Researcher: The target is a TetR/AcrR family transcriptional regulator from Streptomyces.

Target sequence: MTRGFTRRRIKQTALKLFRDQGYDKTSLREIAEHLDVTKAAVYYHFKTKEGILAELFDEHLEPVEDVIAWAEGQLPGLSTRQEALRRYEAALSHAAPLLAILQENHGVLRDLAVGAAYRDLWTRALTLFRDPEADLAGQLRSITALVAVHAAPRALEDAKGSVEDKRRAALAVGLDLLTSADSGDRPTSSTTSMDTGSSDPPHRSAPVPALEMRDAPPHRA

Starting minibinder: GRRVSESDRKLIRKMTFLFLMIVGQDPSDERIDRLADQVVDLVEREGLSVAEAWERVMLKVLS

Predicted complex (target, then binder):
């Protein structure tokens, strides 16, 4: 078995055990036993289970880093934040098994380097969506949009619909929240009389043609 | 009345945890439970949607 193959098998086995029995209850010895290798063979690659988790975290974050880099190259605005949320949600689907472990074990992981990295992920992700010029309610809505796409797949597990339906619903809610945040307040009916003196026909907000450009940054195709 | 399902309680607790992490506040289980109970009370007592109740409680957390 090559070194790269063995290292990958260790990470995959650790991920499964962390999910099935919890991070605290998983040891390097158990990982070795599941792989039918010696404890020394595992120690050759990873000195601690924290090291395994850190490497898994870094690998699963790569798509998130790509979304951040793309968004930083765009003009600021609602449409950029909405597209960033779409790409961010897609990146999360890649990371979902690891994120479940981090969320379910947050107390144990809080004081570890991976816990700090998880917290920093949230800070960086928030900078994609929060408009610092928005009022407090608008900023809350942007935070809630980010929270919703993170939480919904697990929290909606018992709801009817496919996994894809649940992801789509969470994203739709998040996008609506971003729209509300951008307006600077909840829509207040400035009830103009029936005289709609500037009743512009709907235009310029016409949807992008159904054909999506292939040069859009990477996301689920 | 309007009862919050166990699925909605799980969602509220998870959203509360993630919110506290983002704003840099302590996400202790005790605090999460208290905040989640406030959200549930608003839904069941005042008939708010989960989203509306969540916003009201989290605005107090931010203030």
């Amino acid at each position: 078995m090559t070194r790269g193959f063995t290292r990958r098998r260790i990470k995959q086995t650790a991920l499964k055990l962390f999910r099935d029995q919890g991070y605290d209850k998983t040891s390097l010895r158990e990982i070795a036993e599941h792989l039918d290798v010696t404890k020394a063979a595992v120690y050759y690659h990873f000195k601690t289970k924290e090291g395994i988790l850190a490497e898994l975290f870094d690998e699963h974050l790569e798509p998130v880093e790509d979304v951040i880099a793309w968004a930083e190259g765009q003009l600021p605005g609602l449409s950029t934040r909405q597209e960033a949320l779409r790409r961010y949600e897609a990146a999360l689907s890649h990371a979902a098994p690891l994120l479940a472990i981090l969320q379910e074990n947050h107390g144990v992981l809080r004081d570890l380097a991976v816990g700090a990295a998880y917290r920093d992920l949230w800070t960086r992700a928030l900078t994609l969506f929060r408009d610092p010029e928005a009022d407090l309610a608008g900023q809350l809505r942007s935070i809630t949009a980010l929270v919703a796409v993170h939480a919904a797949p697990r929290a909606l597990e018992d709801a009817k619909g496919s996994v894809e339906d649940k992801r789509r619903a969470a994203l739709a809610v998040g996008l609506d929240l971003l729209t509300s945040a951008d307006s600077g307040d909840r829509p207040t009916s400035s009830t103009t009389s029936m005289d709609t003196g500037s009743s512009d026909p709907p235009h310029r907000s016409a949807p992008v043609p159904a054909l999506e450009m292939r040069d859009a940054p990477p996301h689920r195709a | 009345g309007r009862r919050v399902s166990e699925s909605d309680r799980k969602l509220i607790r998870k959203m509360t945890f993630l919110f506290l992490m983002i704003v840099g506040q302590d996400p202790s289980d005790e605090r999460i439970d208290r905040l989640a109970d406030q959200v549930v009370d608003l839904v069941e007592r005042e008939g708010l949607s989960v989203a509306e109740a969540w916003e009201r409680v989290m605005l107090k957390v931010l203030s």

Modeller: All structures and outcomes here are computed predictions, not assay measurements.

Researcher: What does Leu59→Met, in the binder's third helix, do?

Modeller: It is predicted to be harmless but no help. Neither version has a reliably modelled position on the target, so there are no contacts to compare. The starting design remains the running best.

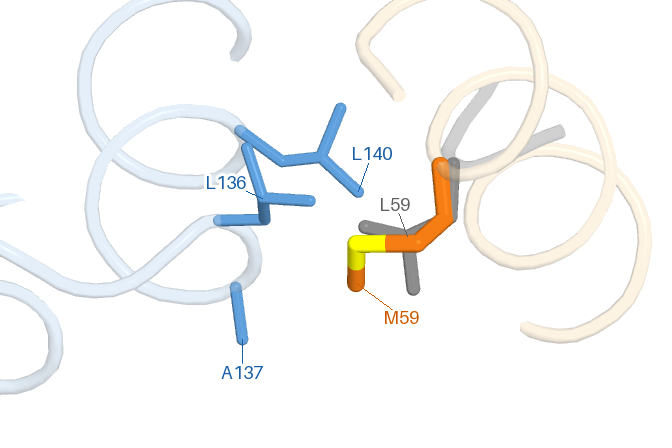
Leu59→Met beside target Leu136, Ala137 and Leu140, with the old side chain gray, the new one orange and target residues blue. These views use one predicted model apiece and draw its polar contacts as dashes; the discussion ignores those that don't recur across predictions.

Researcher: And Leu18→Trp, in the first helix?

Modeller: That is computed to be strongly favorable and becomes the running best. The binder now has a defined placement, with Trp18 against target Leu99, Gln103, Trp122, His150 and Ala151. The broad indole ring probably fills a space that leucine cannot span.

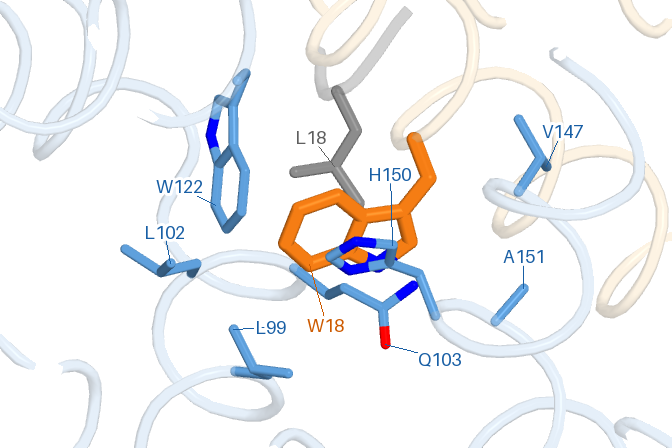
Leu18→Trp among target Leu99, Gln103, Trp122, His150 and Ala151.

Researcher: What about Pro27→Tyr, in the loop after that helix?

Modeller: It is predicted to be harmless, without benefit, and is not kept. Proline's backbone hydrogen-bonds to target His106, whereas tyrosine lies against His106 and Arg110 and bonds to the Arg110 backbone. Binder Trp18 gains a hydrogen bond to target Gln103 but leaves Trp122, so gains and losses may cancel.

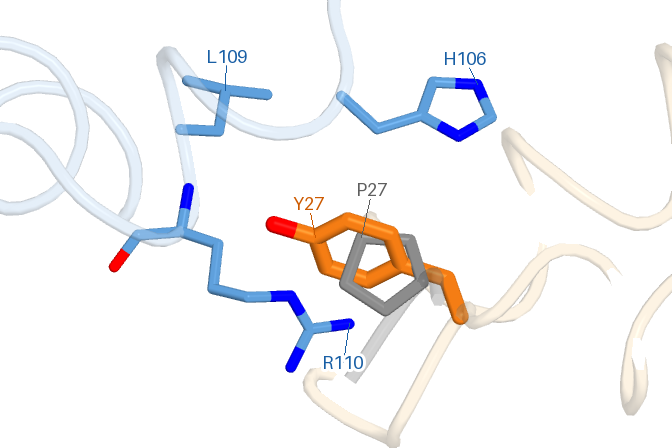
Pro27→Tyr with target His106, Leu109 and Arg110.

Researcher: How does Phe19→Val/Asp29→Ile, in the first and second helices, fare?

Modeller: The pair is predicted to be very harmful. Phe19 covers target Leu140, Ile143 and Val147, and the smaller valine misses Leu140. Isoleucine gives up Asp29's hydrogen bond to target His106, and binder Phe17 and Ile22 also lose contacts. Either mutation could be responsible.

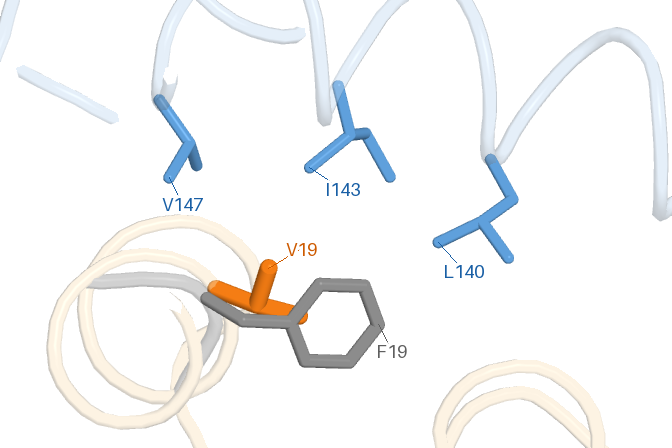
Phe19→Val with target Leu140, Ile143 and Val147.

Researcher: And Ser5→Ala/Glu55→Val, in the opening loop and third helix?

Modeller: This is computed to be strongly unfavorable. Position 5 has no lasting contact either way, and valine meets target Leu140 just as glutamate does. The binder moves on the target, but these contacts don't explain the loss.

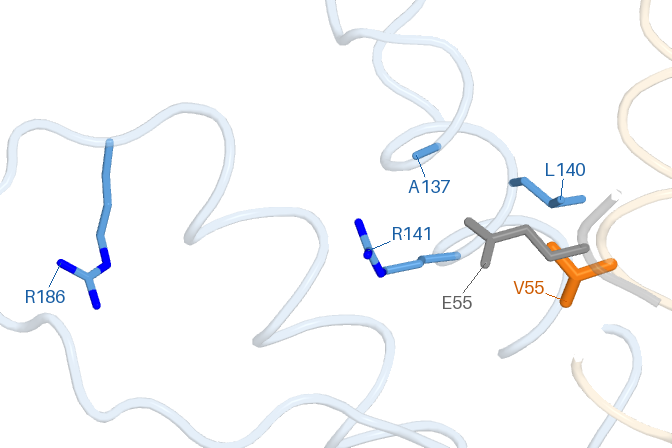
Glu55→Val near target Ala137, Leu140 and Arg141.

Researcher: What happens with Lys14→Tyr/Trp18→Leu, both in the first helix?

Modeller: They are predicted to be very harmful. Lys14 forms a salt bridge with target Glu104 and rests against Ala155 and the like-charged Arg154. Tyrosine trades these for contact and a hydrogen bond with Gln103. Leu18 reaches target Val147, His150 and Ala151 but not Leu99, Gln103 or Trp122. The binder repositions, and its Lys10 loses a salt bridge to target Asp158. Undoing the earlier tryptophan gain is a likely contributor.

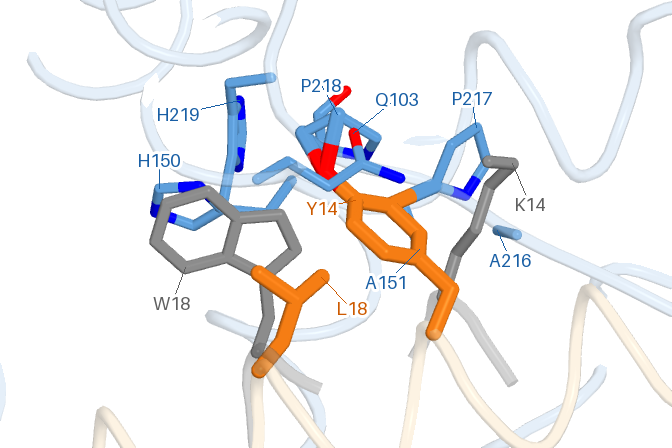
Lys14→Tyr/Trp18→Leu with target Gln103, His150 and Ala151.

Researcher: What of Leu11→Gln/Trp54→Arg, in the first and third helices?

Modeller: The result is computed to be strongly unfavorable, and the binder can no longer be placed with confidence. In the running best, Leu11 sits against target Ala155, while Trp54 grazes Thr144 and Val147. Polar replacements probably suit these largely nonpolar surfaces poorly.

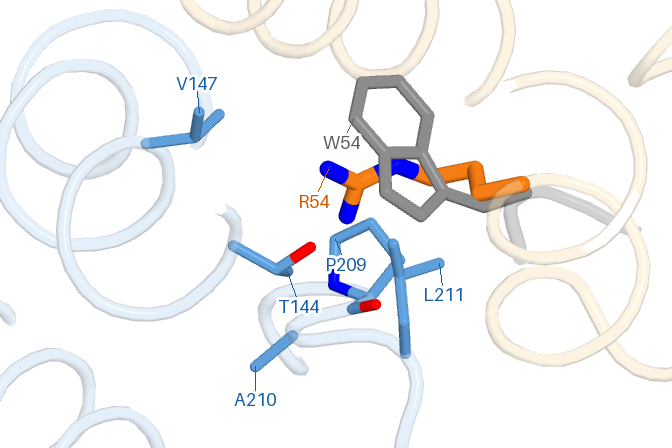
Trp54→Arg laid onto the earlier design's pose, near target Thr144 and Val147.

Researcher: And Phe19→Tyr/Leu59→Phe, in those same helices?

Modeller: Together they are predicted to be very harmful. Tyr19 keeps target Leu140, Ile143 and Val147, but brings a hydroxyl to a greasy patch. Leu59 touches target Leu136 and Leu140, phenylalanine only Leu136, and binder Phe17 leaves target Leu102. The hydroxyl, the bulkier ring or both may fit badly.

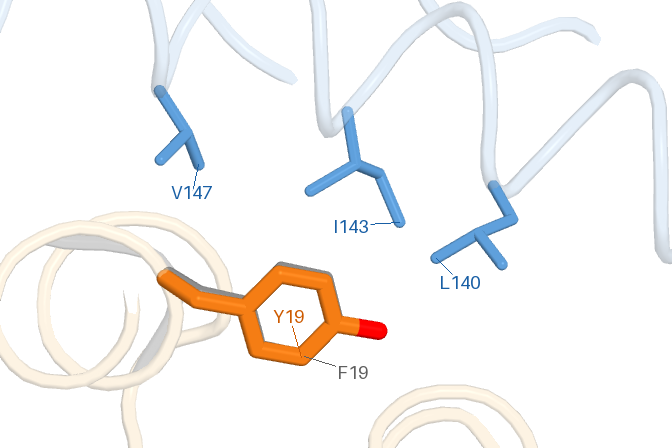
Phe19→Tyr with target Leu140, Ile143 and Val147.

Researcher: What does Trp54→Val do alone?

Modeller: It is computed to be strongly unfavorable. Tryptophan's light contact with target Thr144 and Val147 disappears and the binder settles differently, though its Trp18 gains a hydrogen bond to target Gln103. So light a contact hardly explains the drop; the large ring may also support the binder's own fold.

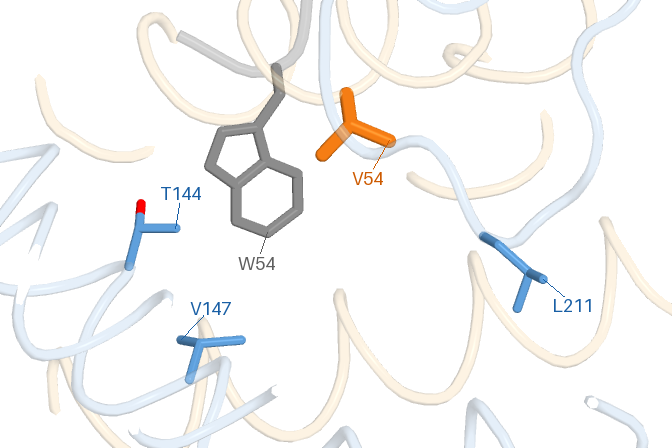
Trp54→Val with target Thr144, Val147 and Leu211.

Researcher: How about Phe17→Tyr/Glu55→Lys, in the first and third helices?

Modeller: This trial is predicted to be very harmful. Phe17 contacts target Leu102, Gln103 and His106; tyrosine loses Leu102 and hydrogen-bonds to Tyr118. Lys55 only brushes target Leu140, where glutamate sits more closely, and Ala221. The binder shifts, its Lys10, Lys14 and Trp18 all lose contacts, and the new hydrogen bond apparently cannot compensate.

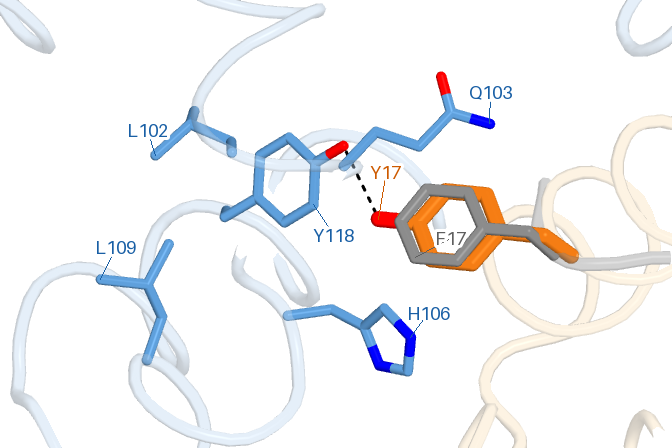
Phe17→Tyr with target Leu102, Gln103, His106 and Tyr118.

Researcher: And Leu11→Phe/Lys14→His, both in the first helix?

Modeller: They are predicted to be helpful, plainly so, and both join Trp18 in the running best. Phe11 extends leucine's contact with target Ala155 to Leu156. His14 stays against target Arg154 and Ala155 and replaces the Glu104 salt bridge with a hydrogen bond to Gln103, while binder Phe17 loses target Leu102. Wider nonpolar contact and less positive charge beside Arg154 could each contribute, but neither mutation is tested alone.

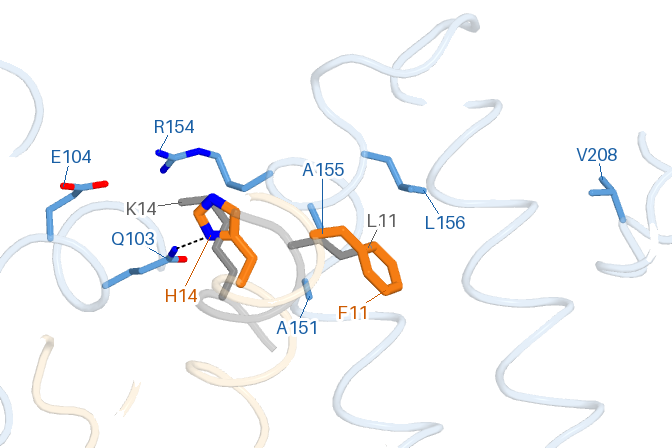
Leu11→Phe/Lys14→His with target Gln103, Glu104, Arg154, Ala155 and Leu156.

Researcher: What about Met21→Leu/Ser28→Asp, in the first helix and following loop?

Modeller: The pair is predicted to be harmless, with no real gain, and is not kept. Leucine retains methionine's contact with target Leu109 and adds Trp122. Serine skims target His106, and aspartate skims Arg110 too. Both positions seem to tolerate these modest changes.

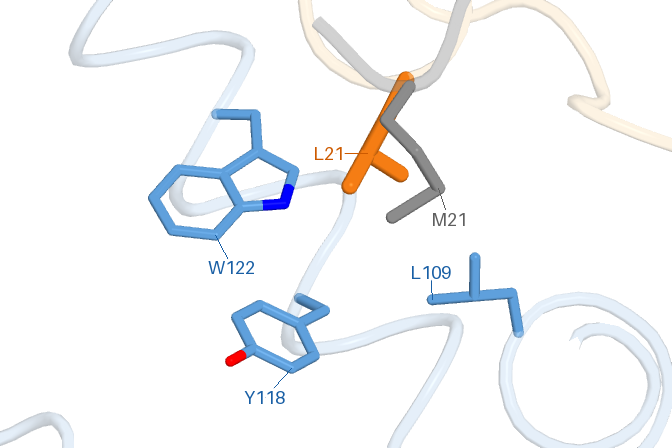
Met21→Leu with target Leu109, Tyr118 and Trp122.

Researcher: And Trp18→Leu/Gln25→Leu, in the same helix and loop?

Modeller: That is computed to be strongly unfavorable. Position 25 has no persistent contact in either form. Leu18 picks up target Val147 but loses Leu99 and tryptophan's hydrogen bond to Gln103. The binder slides, breaking its Lys10 salt bridge, His14 hydrogen bond and Phe11 contact with target Leu156. This again fits Trp18 acting as an anchor.

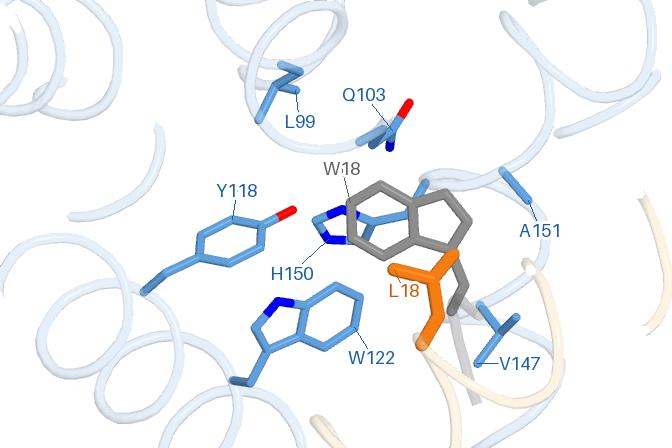
Trp18→Leu among target Leu99, Gln103, Trp122, Val147 and His150.

Researcher: How does Ile22→Val/Leu62→Thr, in the first and third helices, turn out?

Modeller: It is predicted to be very harmful. Ile22 meets target Leu146, Val147 and His150; valine exchanges His150 for Leu126. Leu62 covers target Leu136, Leu140 and Ile143, whereas threonine only glances off Ile143. Both side chains shrink, probably leaving hydrophobic surface poorly covered.

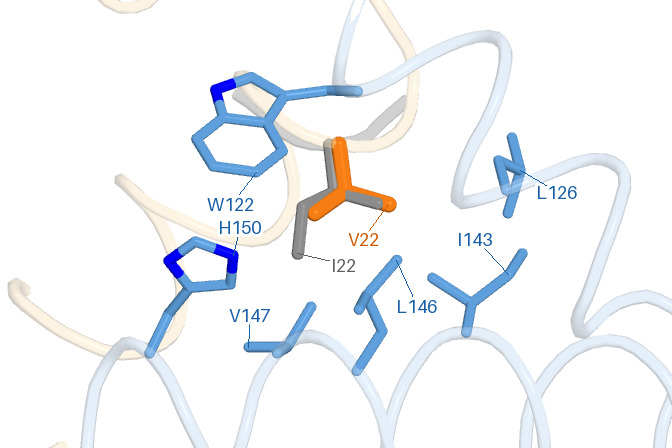
Ile22→Val with target Leu126, Leu146, Val147 and His150.

Researcher: And Phe19→Ile/Pro27→Ser, in the first helix and following loop?

Modeller: They are computed to be strongly unfavorable. Like valine earlier, Ile19 keeps target Ile143 and Val147 but misses Leu140. Pro27 lightly touches target His106, while serine's backbone hydrogen-bonds to Arg110. The binder moves and its Trp54 leaves target Thr144, though its Met21 gains contacts. Since position 27 tolerated tyrosine, suspicion falls on position 19, without proof.

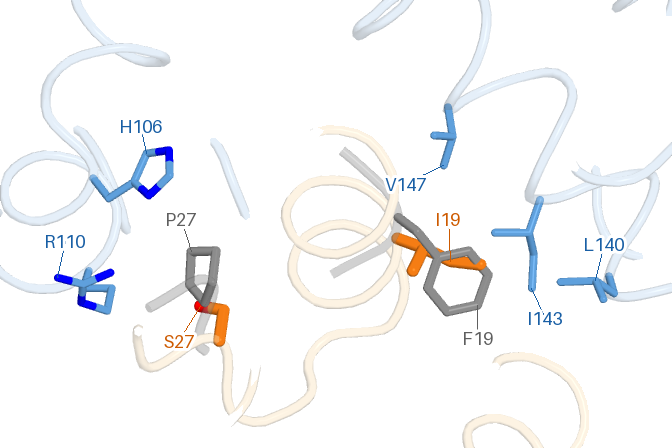
Phe19→Ile/Pro27→Ser with target His106, Arg110, Leu140, Ile143 and Val147.

Researcher: What does Asp29→Pro, in the second helix, do?

Modeller: It is predicted to be harmless, changing little, and is not kept. Asp29 has no stable target contact in the running best, and proline rests against target His106. Its ring is probably tolerated because it sits near the helix's start.

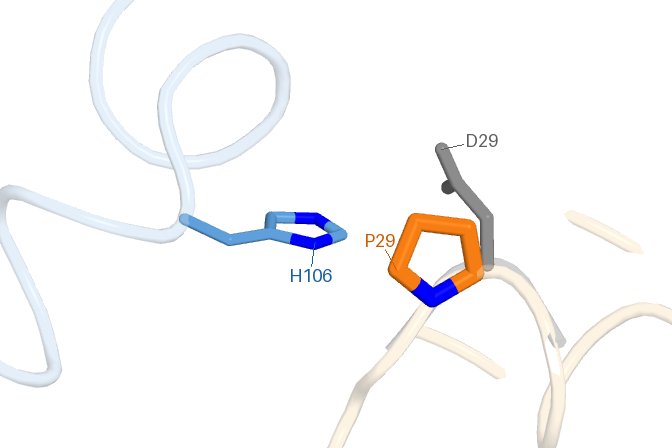
Asp29→Pro beside target His106.

Researcher: Which design is best overall?

Modeller: The one carrying Leu11→Phe/Lys14→His/Trp18→Leu's reverse, Leu18→Trp, which has a confidently modelled interface and is predicted to bind far better than the start.

Final sequence: GRRVSESDRKFIRHMTFWFLMIVGQDPSDERIDRLADQVVDLVEREGLSVAEAWERVMLKVLS

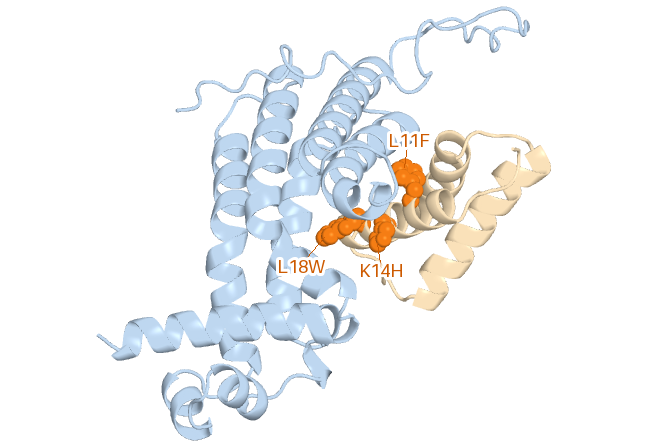
The whole final complex, with the target pale blue, the binder pale orange and side chains that differ from the start as orange spheres.

Researcher: What does this target want from a binder?

Modeller: The predictions favor a largely hydrophobic first helix anchored by Trp18, between target Leu99, Trp122, His150 and Ala151. Binder Phe19, Val23, Leu59 and Leu62 cover the target's Leu136, Leu140 and Ile143 patch, while Met15, Ile22 and a bulky Trp54 gather around target Val147. Binder Phe11 supplies a ring against target Ala155 and Leu156. For polar contacts, binder His14 and Trp18 hydrogen-bond to target Gln103, and binder Lys10 pairs with target Asp158.

The predictions argue against shrinking binder positions 18 and 54. Less certainly, because those mutations came in pairs, they disfavor smaller residues at 19, 22 and 62, tyrosine at 17 or 19, and polar replacements at 11 or 54. Positions 21 and 27 to 29 accept some changes, but extra contacts there bring no predicted gain.